# An antibody against a Leucobacter helix-turn-helix protein

The surface covered by this antibody was mostly helical and rich in charged side chains, with a small nonpolar patch and some adjoining loops. It belonged to a helix-turn-helix protein from Leucobacter, and the sequence used may be just one domain of that protein.

Target sequence: MLLVRQEIGDVLRDFRLQKGRTLRQVAGDASVALGYLSEVERGQKEASSEILAAVADALDTPLSVILGEVSERLAIVEGLSLPMPSRVPDTVPVELVSGYGSELVTR

Starting antibody Fv: VH: EVKLVESGGGLVKPGGSLKLSCAASGFSINEFLMSWVRQTPEKRLEWVVSIGVAGDPKYLDSVKGRFTVSRDNARNILYLQMTSLRSEDTAMYFCARDGYDDDTDLDALDVWGAGTSVTVSS VL: DVLMTQTPLSLPVSLGDQASISCRSSQTLLRSNGDSDLDWFLQKPGQSPKLLIYKASNRFSGVPDRFSGSGSGTDFTLKISRVEAEDLGVYYCFQSLQYPYTFGGGTKLEIK

Predicted starting complex, target first:
């Protein structure tokens, strides 16, 4: 069985690193324990909806964007869509980016 | 200095109970996922249980219902309460920390104690 | 359960030789972010296991650069470029992707 908590953790970590933030900074901004956020990012703990929203806010990223990326990764593993040629196309296709930062563009 | 020291092992008959302790120093156990790992007489390593920062332990199926992990955060001690012990539980029991570090991307059992011996024999 | 198979079970070497230890998992250890959840430990005689390599290829702090890990997915290798006396012991691979977490059976590195 595919573990959703692992994909959520990977996505949160990828967004955090993309924004140049440390685990300590995000945990502090989200008011969660550093160790708890570490467990969430490593897929060892399922974040509650409240924690997930707080972390999304700390990352200055809409929760819908985060969940959209999780959905995309799950769909690939489930065989429902072809792997994207560029897994970083939140910057690609950048030619389609609106007035938002590339991280906020819906795919 | 980051350190883990196990105690409480010994010789016990099948069906008996023991409570293992793991005293931590140099860090707070309430900030890390903590684990018990055992080594059989055949030198096979076997993960037994992990407990997260907020609780929520995960057990090896063969010990579930018989072993209980807990923490005393004030004393900085991790416990393993073992009941209904069987001969196959005979092992050296290690306490281990699941360490993390942003800079090196560390995510592994980085600190181990020296272990405490448990022998289950009639 | 993820079965971890190590080869060889025993590896006799001379000091200064290169040593190579294999670990194969019954399921992929690859996460979507490209990391493989495979760690290597060394247990020296009379000691507890000590972390050497994490995420397949990252050397833990203080581990000499003669140790290197490689591989991804299901096939992993630990290499020691020049074996020294302090490298003797049993090497274990370990997966932490899926419960129950599982170790390989171990490879004993010994001087012939």
């Amino acid at each position: 069985m595919l573990l959703v908590r692992q994909e959520i953790g990977d996505v949160l970590r990828d967004f955090r690193l993309q924004k140049g933030r440390t685990l300590r900074q995000v945990a502090g901004d989200a008011s969660v324990a550093l160790g708890y956020l570490s467990e969430v990012e490593r897929g060892q703990k399922e974040a509650s909806s409240e924690i997930l929203a707080a972390v999304a806010d700390a990352l200055d990223t809409p929760l819908s964007v985060i969940l959209g990326e999780v959905s995309e990764r799950l769909a690939i593993v489930e065989g429902l869509s072809l792997p994207m040629p560029s897994r970083v196309p939140d910057t690609v296709p950048v030619e389609l980016v609106s007035g938002y930062g590339s991280e906020l563009v819906t795919r | 200095e980051v350190k883990l020291v196990e105690s409480g092992g010994g010789l016990v008959k099948p069906g008996g109970s023991l409570k293992l302790s793991c005293a931590a120093s140099g860090f707070s156990i309430n900030e890390f996922l903590m684990s018990w790992v055992r080594q059989t007489p055949e030198k096979r390593l076997e993960w037994v249980v992990s407990i997260g920062v907020a609780g929520d332990p995960k057990y090896l199926d063969s010990v579930k219902g018989r072993f209980t992990v807990s923490r005393d955060n004030a004393r900085n001690i991790l416990y393993l309460q073992m009941t209904s012990l069987r001969s196959e539980d005979t092992a050296m029991y290690f306490c281990a920390r699941d360490g993390y570090d942003d800079d090196t991307d560390l995510d592994a059992l980085d600190v181990w104690g020296a272990g405490t011996s448990v022998t289950v024999s009639s | 359960d993820v079965l971890m198979t190590q080869t060889p079970l025993s590896l006799p070497v001379s000091l200064g030789d290169q040593a190579s230890i294999s670990c194969r998992s019954s399921q992929t250890l690859l996460r979507s972010n490209g990391d493989s959840d495979l760690d290597w430990f060394l247990q020296k005689p009379g000691q507890s296991p000590k972390l050497l390599i994490y995420k397949a290829s990252n050397r833990f702090s203080g581990v000499p650069d003669r140790f290197s890990g490689s591989g991804s997915g299901t096939d992993f290798t630990l290499k020691i470029s020049r074996v020294e006396a302090e490298d003797l012991g049993v090497y274990y691979c370990f997966q932490s992707l899926q419960y129950p977490y599982t170790f390989g059976g171990g490879t004993k590195l010994e001087i012939k």

All structures and effects on binding described here came from computer prediction, not from experiments. Binder residues carry H: or L: for the heavy or light chain, and target residues have no prefix. Numbering is sequential along each chain, not by an antibody scheme. Each variant was built on the baseline, the best design up to that point, and compared with it.

## Polar contacts around the site

The first variant was H:p.Gly52Thr + H:p.Asp56Gly + L:p.Leu97Gln. H:Gly52 had grazed Glu39, H:Asp56 had formed a salt bridge with Lys45, and the backbone of L:Leu97 had hydrogen-bonded to Gln6. Computed binding went down sharply, and no reliable pose emerged. Removing the salt bridge or crowding the glycine site could have been responsible, but the effects could not be separated.

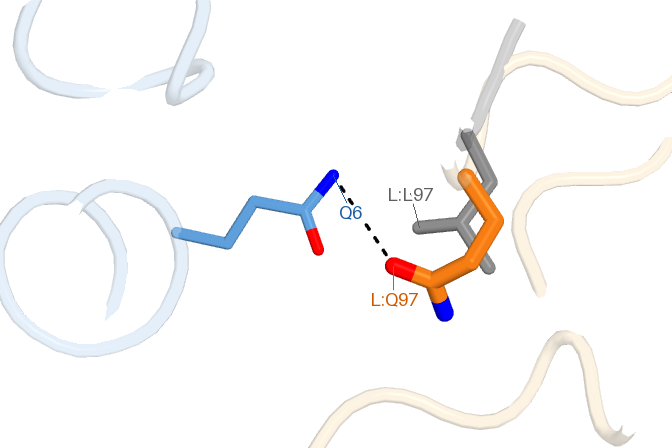
L:p.Leu97Gln beside target Gln6, with the old side chain gray, the new one orange and target residues blue. Throughout, dashed lines are the polar contacts of just the one model drawn; only those that persist from model to model count as bonds in the text.

In H:p.Asp56Glu + H:p.Asp102Arg + H:p.Asp105Tyr, the original aspartates had paired with Lys45, Arg16 and Arg13, respectively. H:Asp102 had also rested against Thr22 and Leu23 and hydrogen-bonded to the Leu23 backbone. The calculation strongly disfavored this set and could not place the antibody with confidence. An arginine facing Arg16 may have turned attraction into repulsion, though it was never tried alone.

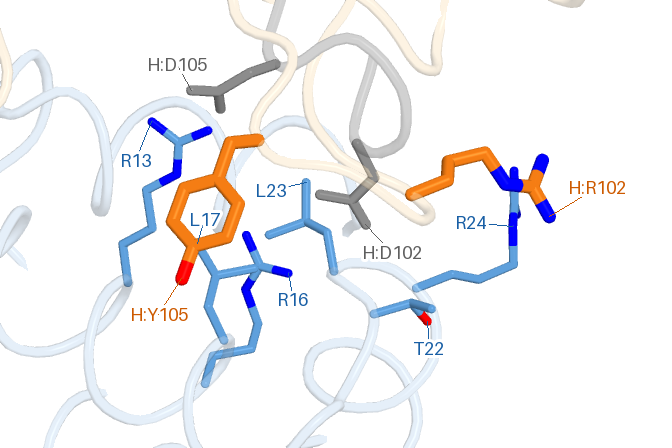
H:p.Asp102Arg + H:p.Asp105Tyr with target Arg13, Arg16, Thr22, Leu23 and Arg24.

## The stretch from Leu23 to Gln44

H:p.Tyr100Phe removed the hydroxyl from a ring that lay against Leu23, Leu34, Gly35 and Ser38. The substitution was predicted to be neutral, and tyrosine stayed. Phenylalanine touched the same residues, suggesting that the ring did most of the work on this largely nonpolar patch.

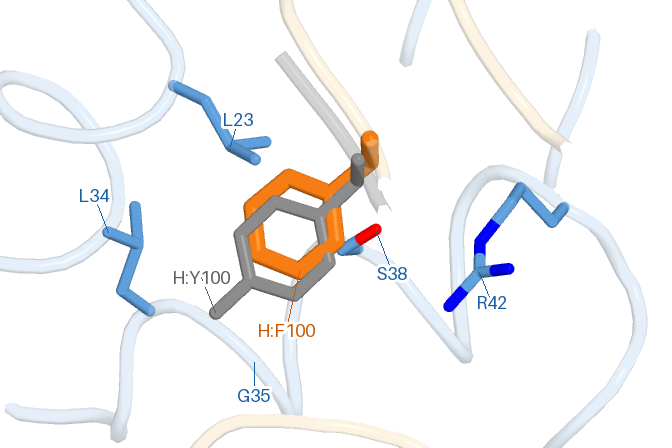
H:p.Tyr100Phe among target Leu23, Leu34, Gly35, Ser38 and Arg42.

H:p.Leu33Met altered a side chain in heavy CDR1 that had leaned on Gln44. Computed binding went up, and this variant became the baseline. Methionine kept that contact and also reached Glu39, while H:Tyr100 gained a hydrogen bond to the Gly35 backbone. A longer, unbranched side chain probably fitted better along the carbon-rich stems of the glutamate and glutamine.

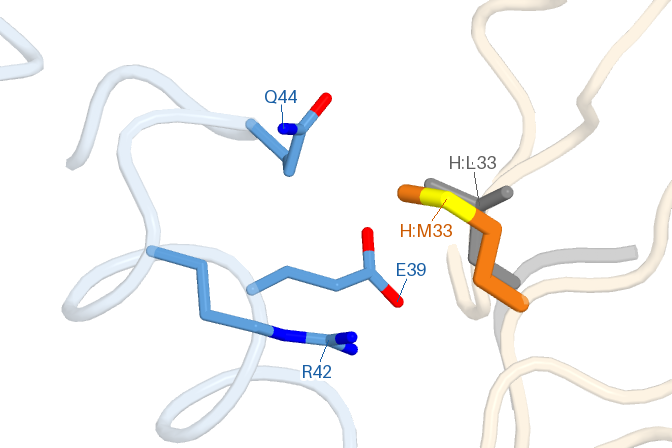
H:p.Leu33Met near target Glu39, Arg42 and Gln44.

## Around Asp10, Arg13 and Arg42

H:p.Asp105Asn took the charge off the salt-bridge partner of Arg13. Computed binding was essentially unchanged, so the baseline stood. Asparagine hydrogen-bonded to the same arginine, and a neutral polar contact apparently served about as well as the charged pair.

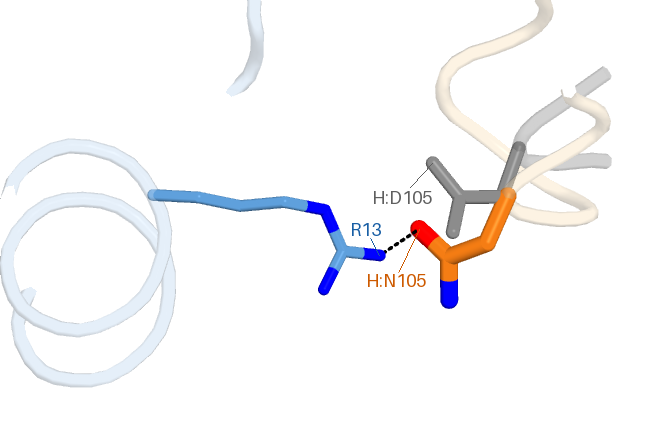
H:p.Asp105Asn beside target Arg13.

In the light chain, L:p.Arg31Trp replaced an arginine that had lain against Asp10, formed a salt bridge with it and hydrogen-bonded to the Arg42 backbone. This was computed to be highly unfavorable, leaving no dependable pose. Tryptophan has neither the positive charge nor the flexible reach of arginine, and probably could not link those two parts of the target.

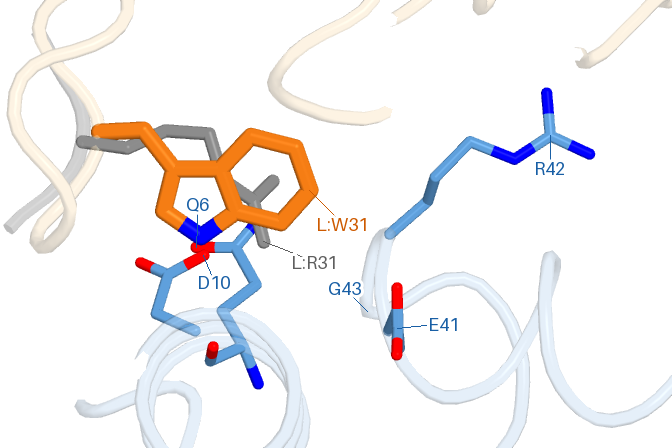
L:p.Arg31Trp, laid onto the earlier design's pose, with target Gln6, Asp10, Glu41, Arg42 and Gly43.

H:p.Gly52Pro changed the heavy CDR2 glycine that only skimmed Glu39. The substitution was predicted to be strongly deleterious. Proline skimmed Glu39 too, and the backbone of H:Ala54 even gained a hydrogen bond to Lys45, so the contacts did not explain the loss. The loop may have needed the small size or backbone freedom of glycine, which would also fit the earlier variant containing threonine there.

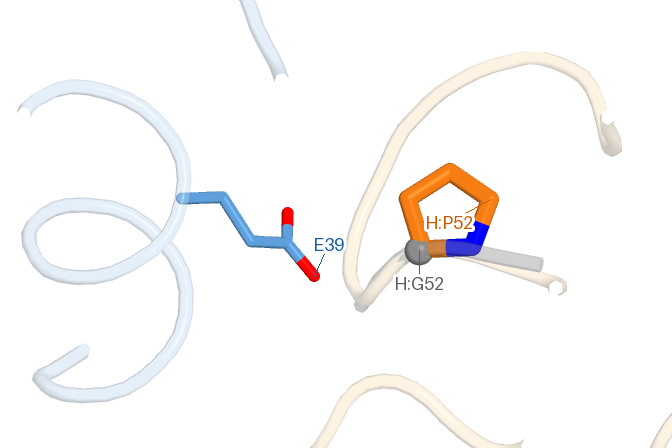
H:p.Gly52Pro beside target Glu39.

Next came H:p.Tyr100Leu + L:p.Ser32Gln + L:p.Leu97Asn. The tyrosine had covered the Leu23 and Leu34 patch and bonded to the Gly35 backbone. L:Ser32 had hydrogen-bonded to Glu7, Asp10 and Arg73, and the L:Leu97 backbone to Gln6. Computed binding fell steeply, with no trustworthy placement of the antibody. Leucine may have covered less surface than a ring, or glutamine may have been too long for the serine's polar niche.

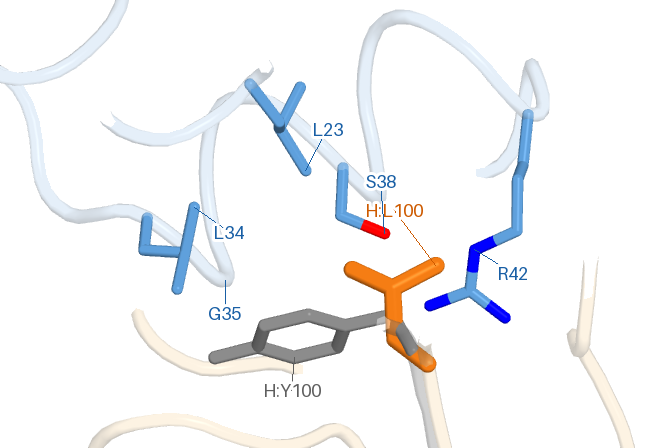
H:p.Tyr100Leu among target Leu23, Leu34, Gly35, Ser38 and Arg42.

H:p.Asp107Gln exchanged a residue that had both pressed against Arg42 and formed a salt bridge with it. The calculation favored the change, and it was carried forward. Glutamine stayed against Arg42 without the salt bridge. Since H:Asp98 already paired with that arginine, a second acid may have added little while being costly to strip of water.

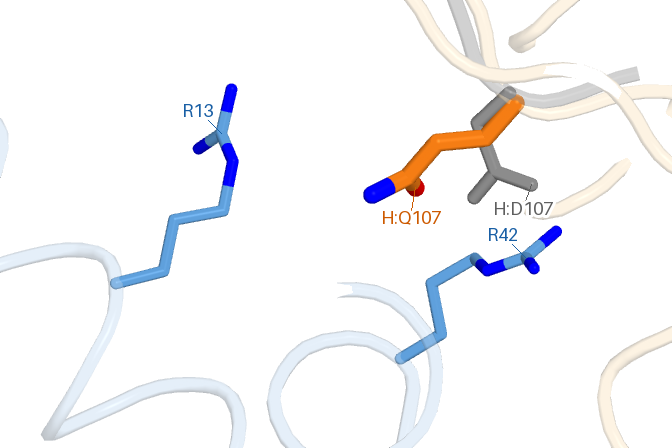
H:p.Asp107Gln with target Arg13 and Arg42.

## Near Glu39, Gln44 and Lys45

H:p.Met33Trp + L:p.Ser96Asn + L:p.Gln98Ile involved the methionine lying on Glu39 and Gln44, a serine whose backbone bonded to Gln44, and a glutamine touching Met1. The combination was computed to be very unfavorable, and its pose was uncertain. A rigid indole may have overfilled the space that suited methionine, although the light-chain changes could equally have contributed.

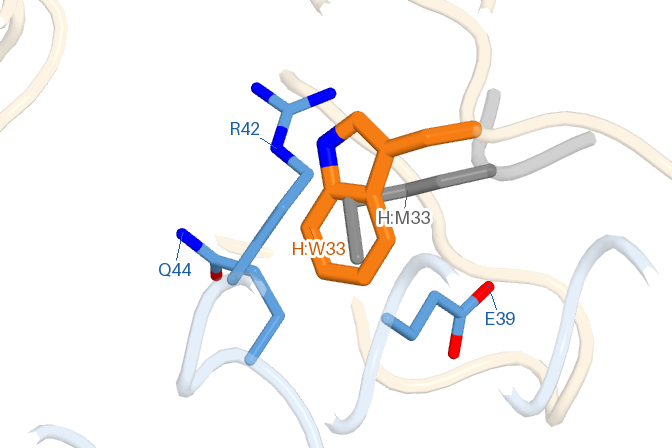
H:p.Met33Trp near target Glu39, Arg42 and Gln44.

In H:p.Asn30Asp + H:p.Ala54Asp + H:p.Asp98Glu, the asparagine had made no consistent target contact, the alanine had touched Tyr36, and the aspartate had paired with Arg42. Computed binding went down. H:Asp30 still had no regular partner, and H:Glu98 kept the salt bridge while resting against Arg42. H:Asp54 touched Tyr36 and gained a salt bridge to Lys45, but also came close to Glu39. That repulsion may have outweighed the new pairing, though no variant isolated it.

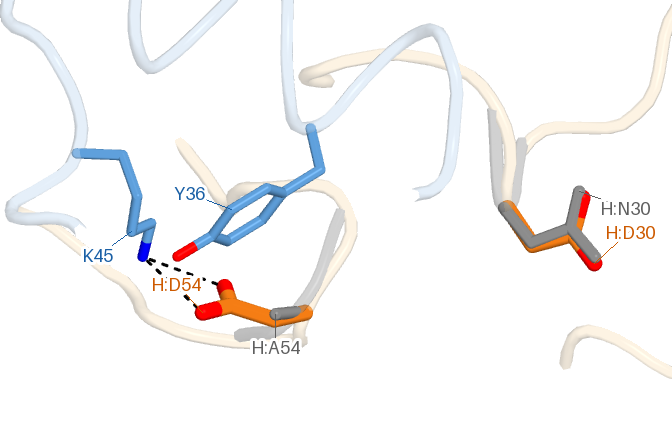
H:p.Ala54Asp + H:p.Asn30Asp with target Tyr36 and Lys45.

H:p.Val53Leu + L:p.Asp35Ile + L:p.Leu97Tyr spanned both chains. H:Val53 had sat against Gly35 and Glu39, with a backbone hydrogen bond to the latter. L:Asp35 had brushed Arg13, and the L:Leu97 backbone had bonded to Gln6. The calculation heavily disfavored the variant and gave no convincing pose. A larger residue against Gly35 might have pushed the loop away, and isoleucine removed an acid near Arg13. This was also another combination that replaced L:Leu97, whose own role remained unresolved.

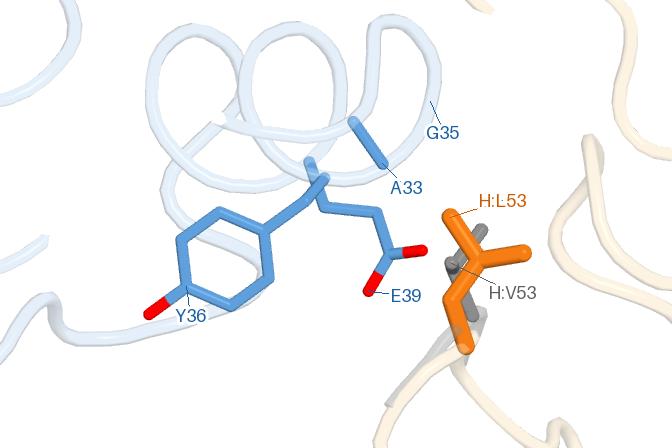
H:p.Val53Leu, laid onto the earlier design's pose, with target Ala33, Gly35, Tyr36 and Glu39.

H:p.Val53His + L:p.Arg31His + L:p.Asp35Asn changed that same valine on Gly35 and Glu39, the arginine linking Asp10 to Arg42, and the aspartate at the edge of Arg13. It was predicted to be severely deleterious, and no binding geometry could be trusted. Histidine is shorter than arginine and mostly uncharged, so, like tryptophan, it probably could not sustain the Asp10 salt bridge. The other substitutions may have added to the loss.

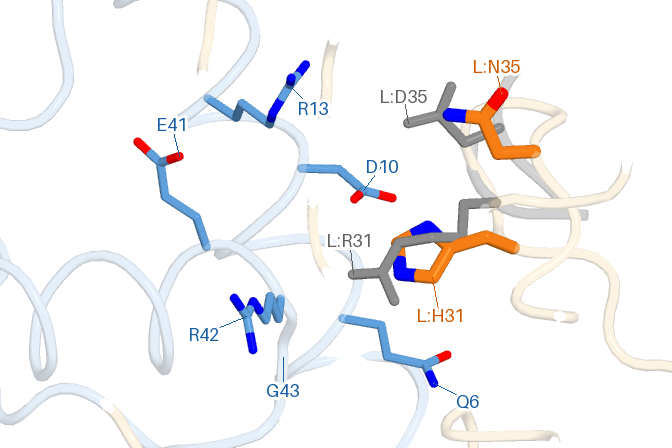
L:p.Arg31His + L:p.Asp35Asn with target Gln6, Asp10, Arg13, Glu41, Arg42 and Gly43.

## Heavy CDR3 and the surrounding loops

H:p.Asp105Asn, again replacing the salt-bridge partner of Arg13, was then tried on the baseline containing H:Gln107. It was predicted to be neutral and was not kept. This time, however, the pose shifted. Asparagine lay against Leu23, Ser38 and Arg42, hydrogen-bonding to Glu41 and to both the side chain and backbone of Ser38. The backbones of H:Asp102, H:Asp103 and H:Thr104 gained bonds to Leu23, Arg16 and Arg13, respectively. Meanwhile H:Tyr100 lost its hold on Gly35, and H:Ala54 left Tyr36. The gains and losses apparently balanced.

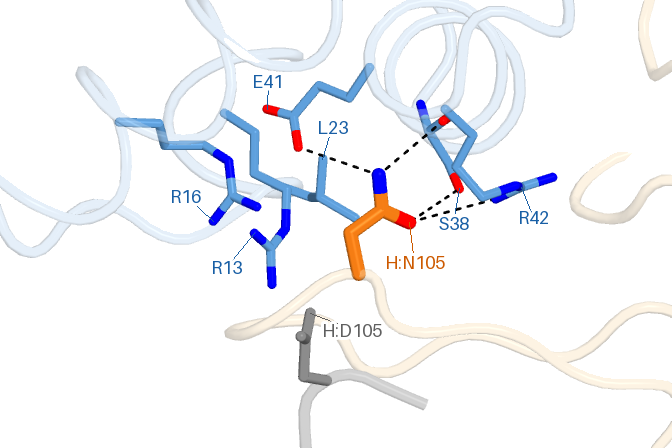
H:p.Asp105Asn, with the old binder laid onto the new pose, among target Arg13, Arg16, Leu23, Ser38, Glu41 and Arg42.

H:p.Lys58Tyr replaced a heavy CDR2 lysine that had no persistent contact with the target. The change was computed to be unfavorable. Tyrosine gained a hydrogen bond to the Gln44 backbone, so the contacts offered no explanation for the decline.

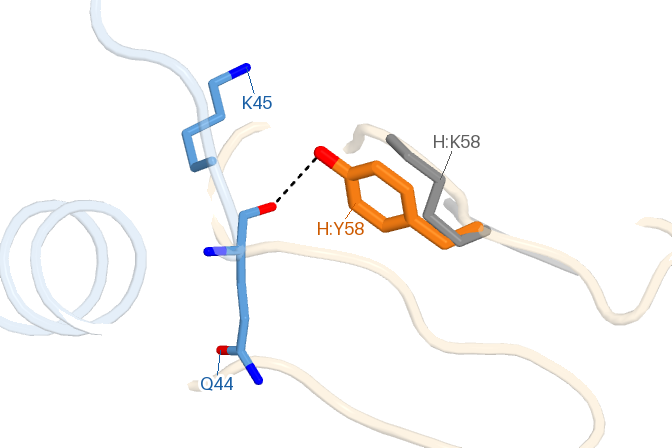
H:p.Lys58Tyr near target Gln44 and Lys45.

H:p.Ile29Phe + H:p.Asp105Asn + L:p.Asn33Gly altered an isoleucine with no stable target contact, the aspartate paired with Arg13, and an asparagine resting on Asp10. This combination was predicted to be beneficial and became the baseline. H:Phe29 likewise made no stable contact, and L:Gly33 only brushed Asp10, Asp14 and Arg73. H:Asn105 again settled against Leu23 and Ser38, bonding to Ser38 and Glu41.

Elsewhere, H:Glu31 gained a salt bridge to Arg24 and H:Asp102 a backbone bond to Leu23. Against that, H:Asp56 approached the like-charged Glu39, H:Tyr100 lost Gly35, and H:Ala54 lost Tyr36. Because the asparagine alone had twice been neutral, the gain probably required one or both companion substitutions, perhaps through changes in loop shape.

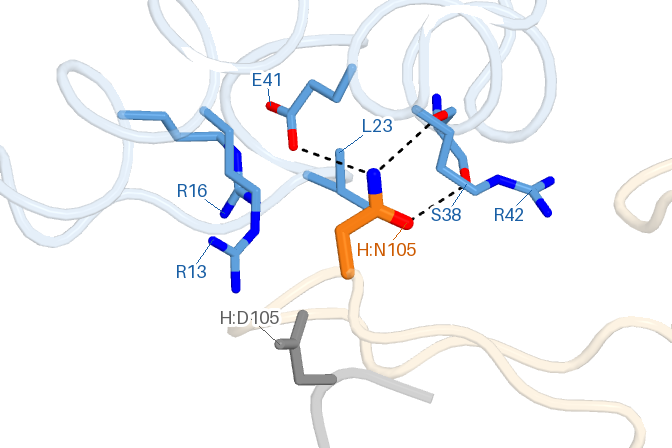
H:p.Asp105Asn among target Arg13, Arg16, Leu23, Ser38, Glu41 and Arg42.

## The whole interface

That variant was the best design overall, carrying H:p.Ile29Phe + H:p.Leu33Met + H:p.Asp105Asn + H:p.Asp107Gln + L:p.Asn33Gly. Its computed binding was far above that of the starting antibody, and its interface was modelled with confidence.

Final antibody Fv: VH: EVKLVESGGGLVKPGGSLKLSCAASGFSFNEFMMSWVRQTPEKRLEWVVSIGVAGDPKYLDSVKGRFTVSRDNARNILYLQMTSLRSEDTAMYFCARDGYDDDTNLQALDVWGAGTSVTVSS VL: DVLMTQTPLSLPVSLGDQASISCRSSQTLLRSGGDSDLDWFLQKPGQSPKLLIYKASNRFSGVPDRFSGSGSGTDFTLKISRVEAEDLGVYYCFQSLQYPYTFGGGTKLEIK

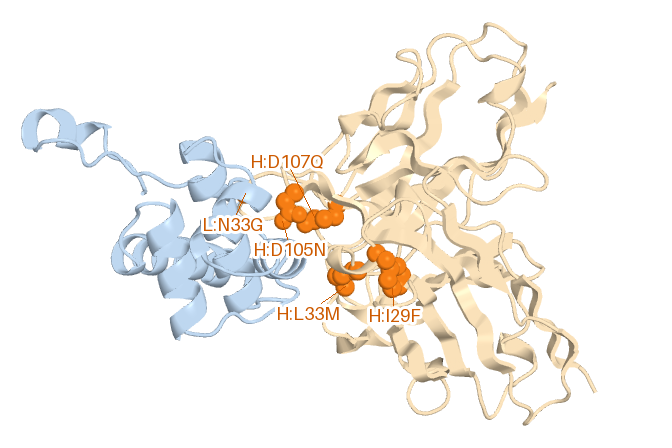
The final complex, with the target pale blue, the binder pale orange and side chains that differ from the start shown as orange spheres.

The predictions favored an aromatic ring at H:100 over Leu23, Leu34 and Ser38, with tyrosine and phenylalanine about equal. They favored flexible methionine at H:33 against Glu39 and Gln44, glycine at H:52, and arginine at L:31 linking Asp10 to the Arg42 backbone. Near Arg42, they preferred neutral glutamine at H:107 alongside the acid at H:98. Position H:105 accepted either aspartate or asparagine.

The best model also relied on compact H:Val53 against Gly35, small polar L:Ser32 near Glu7 and Asp10, and H:Asp102 against Thr22 and Leu23. Acids at H:31, H:56 and L:35 met Arg24, Lys45 and Arg13, while L:Tyr99 and L:Tyr101 hydrogen-bonded to Gln44. None of these positions was varied alone.

The predictions argued against proline at H:52, tryptophan at L:31 and tyrosine at H:58. Less certainly, since the evidence came from combinations, they discouraged extra bulk at H:33 or H:53, another acid near Glu39, and a positive charge facing Arg16. Overall they favored side chains that fitted the available space and matched the local charge, and an added hydrogen bond or salt bridge did not guarantee better computed binding.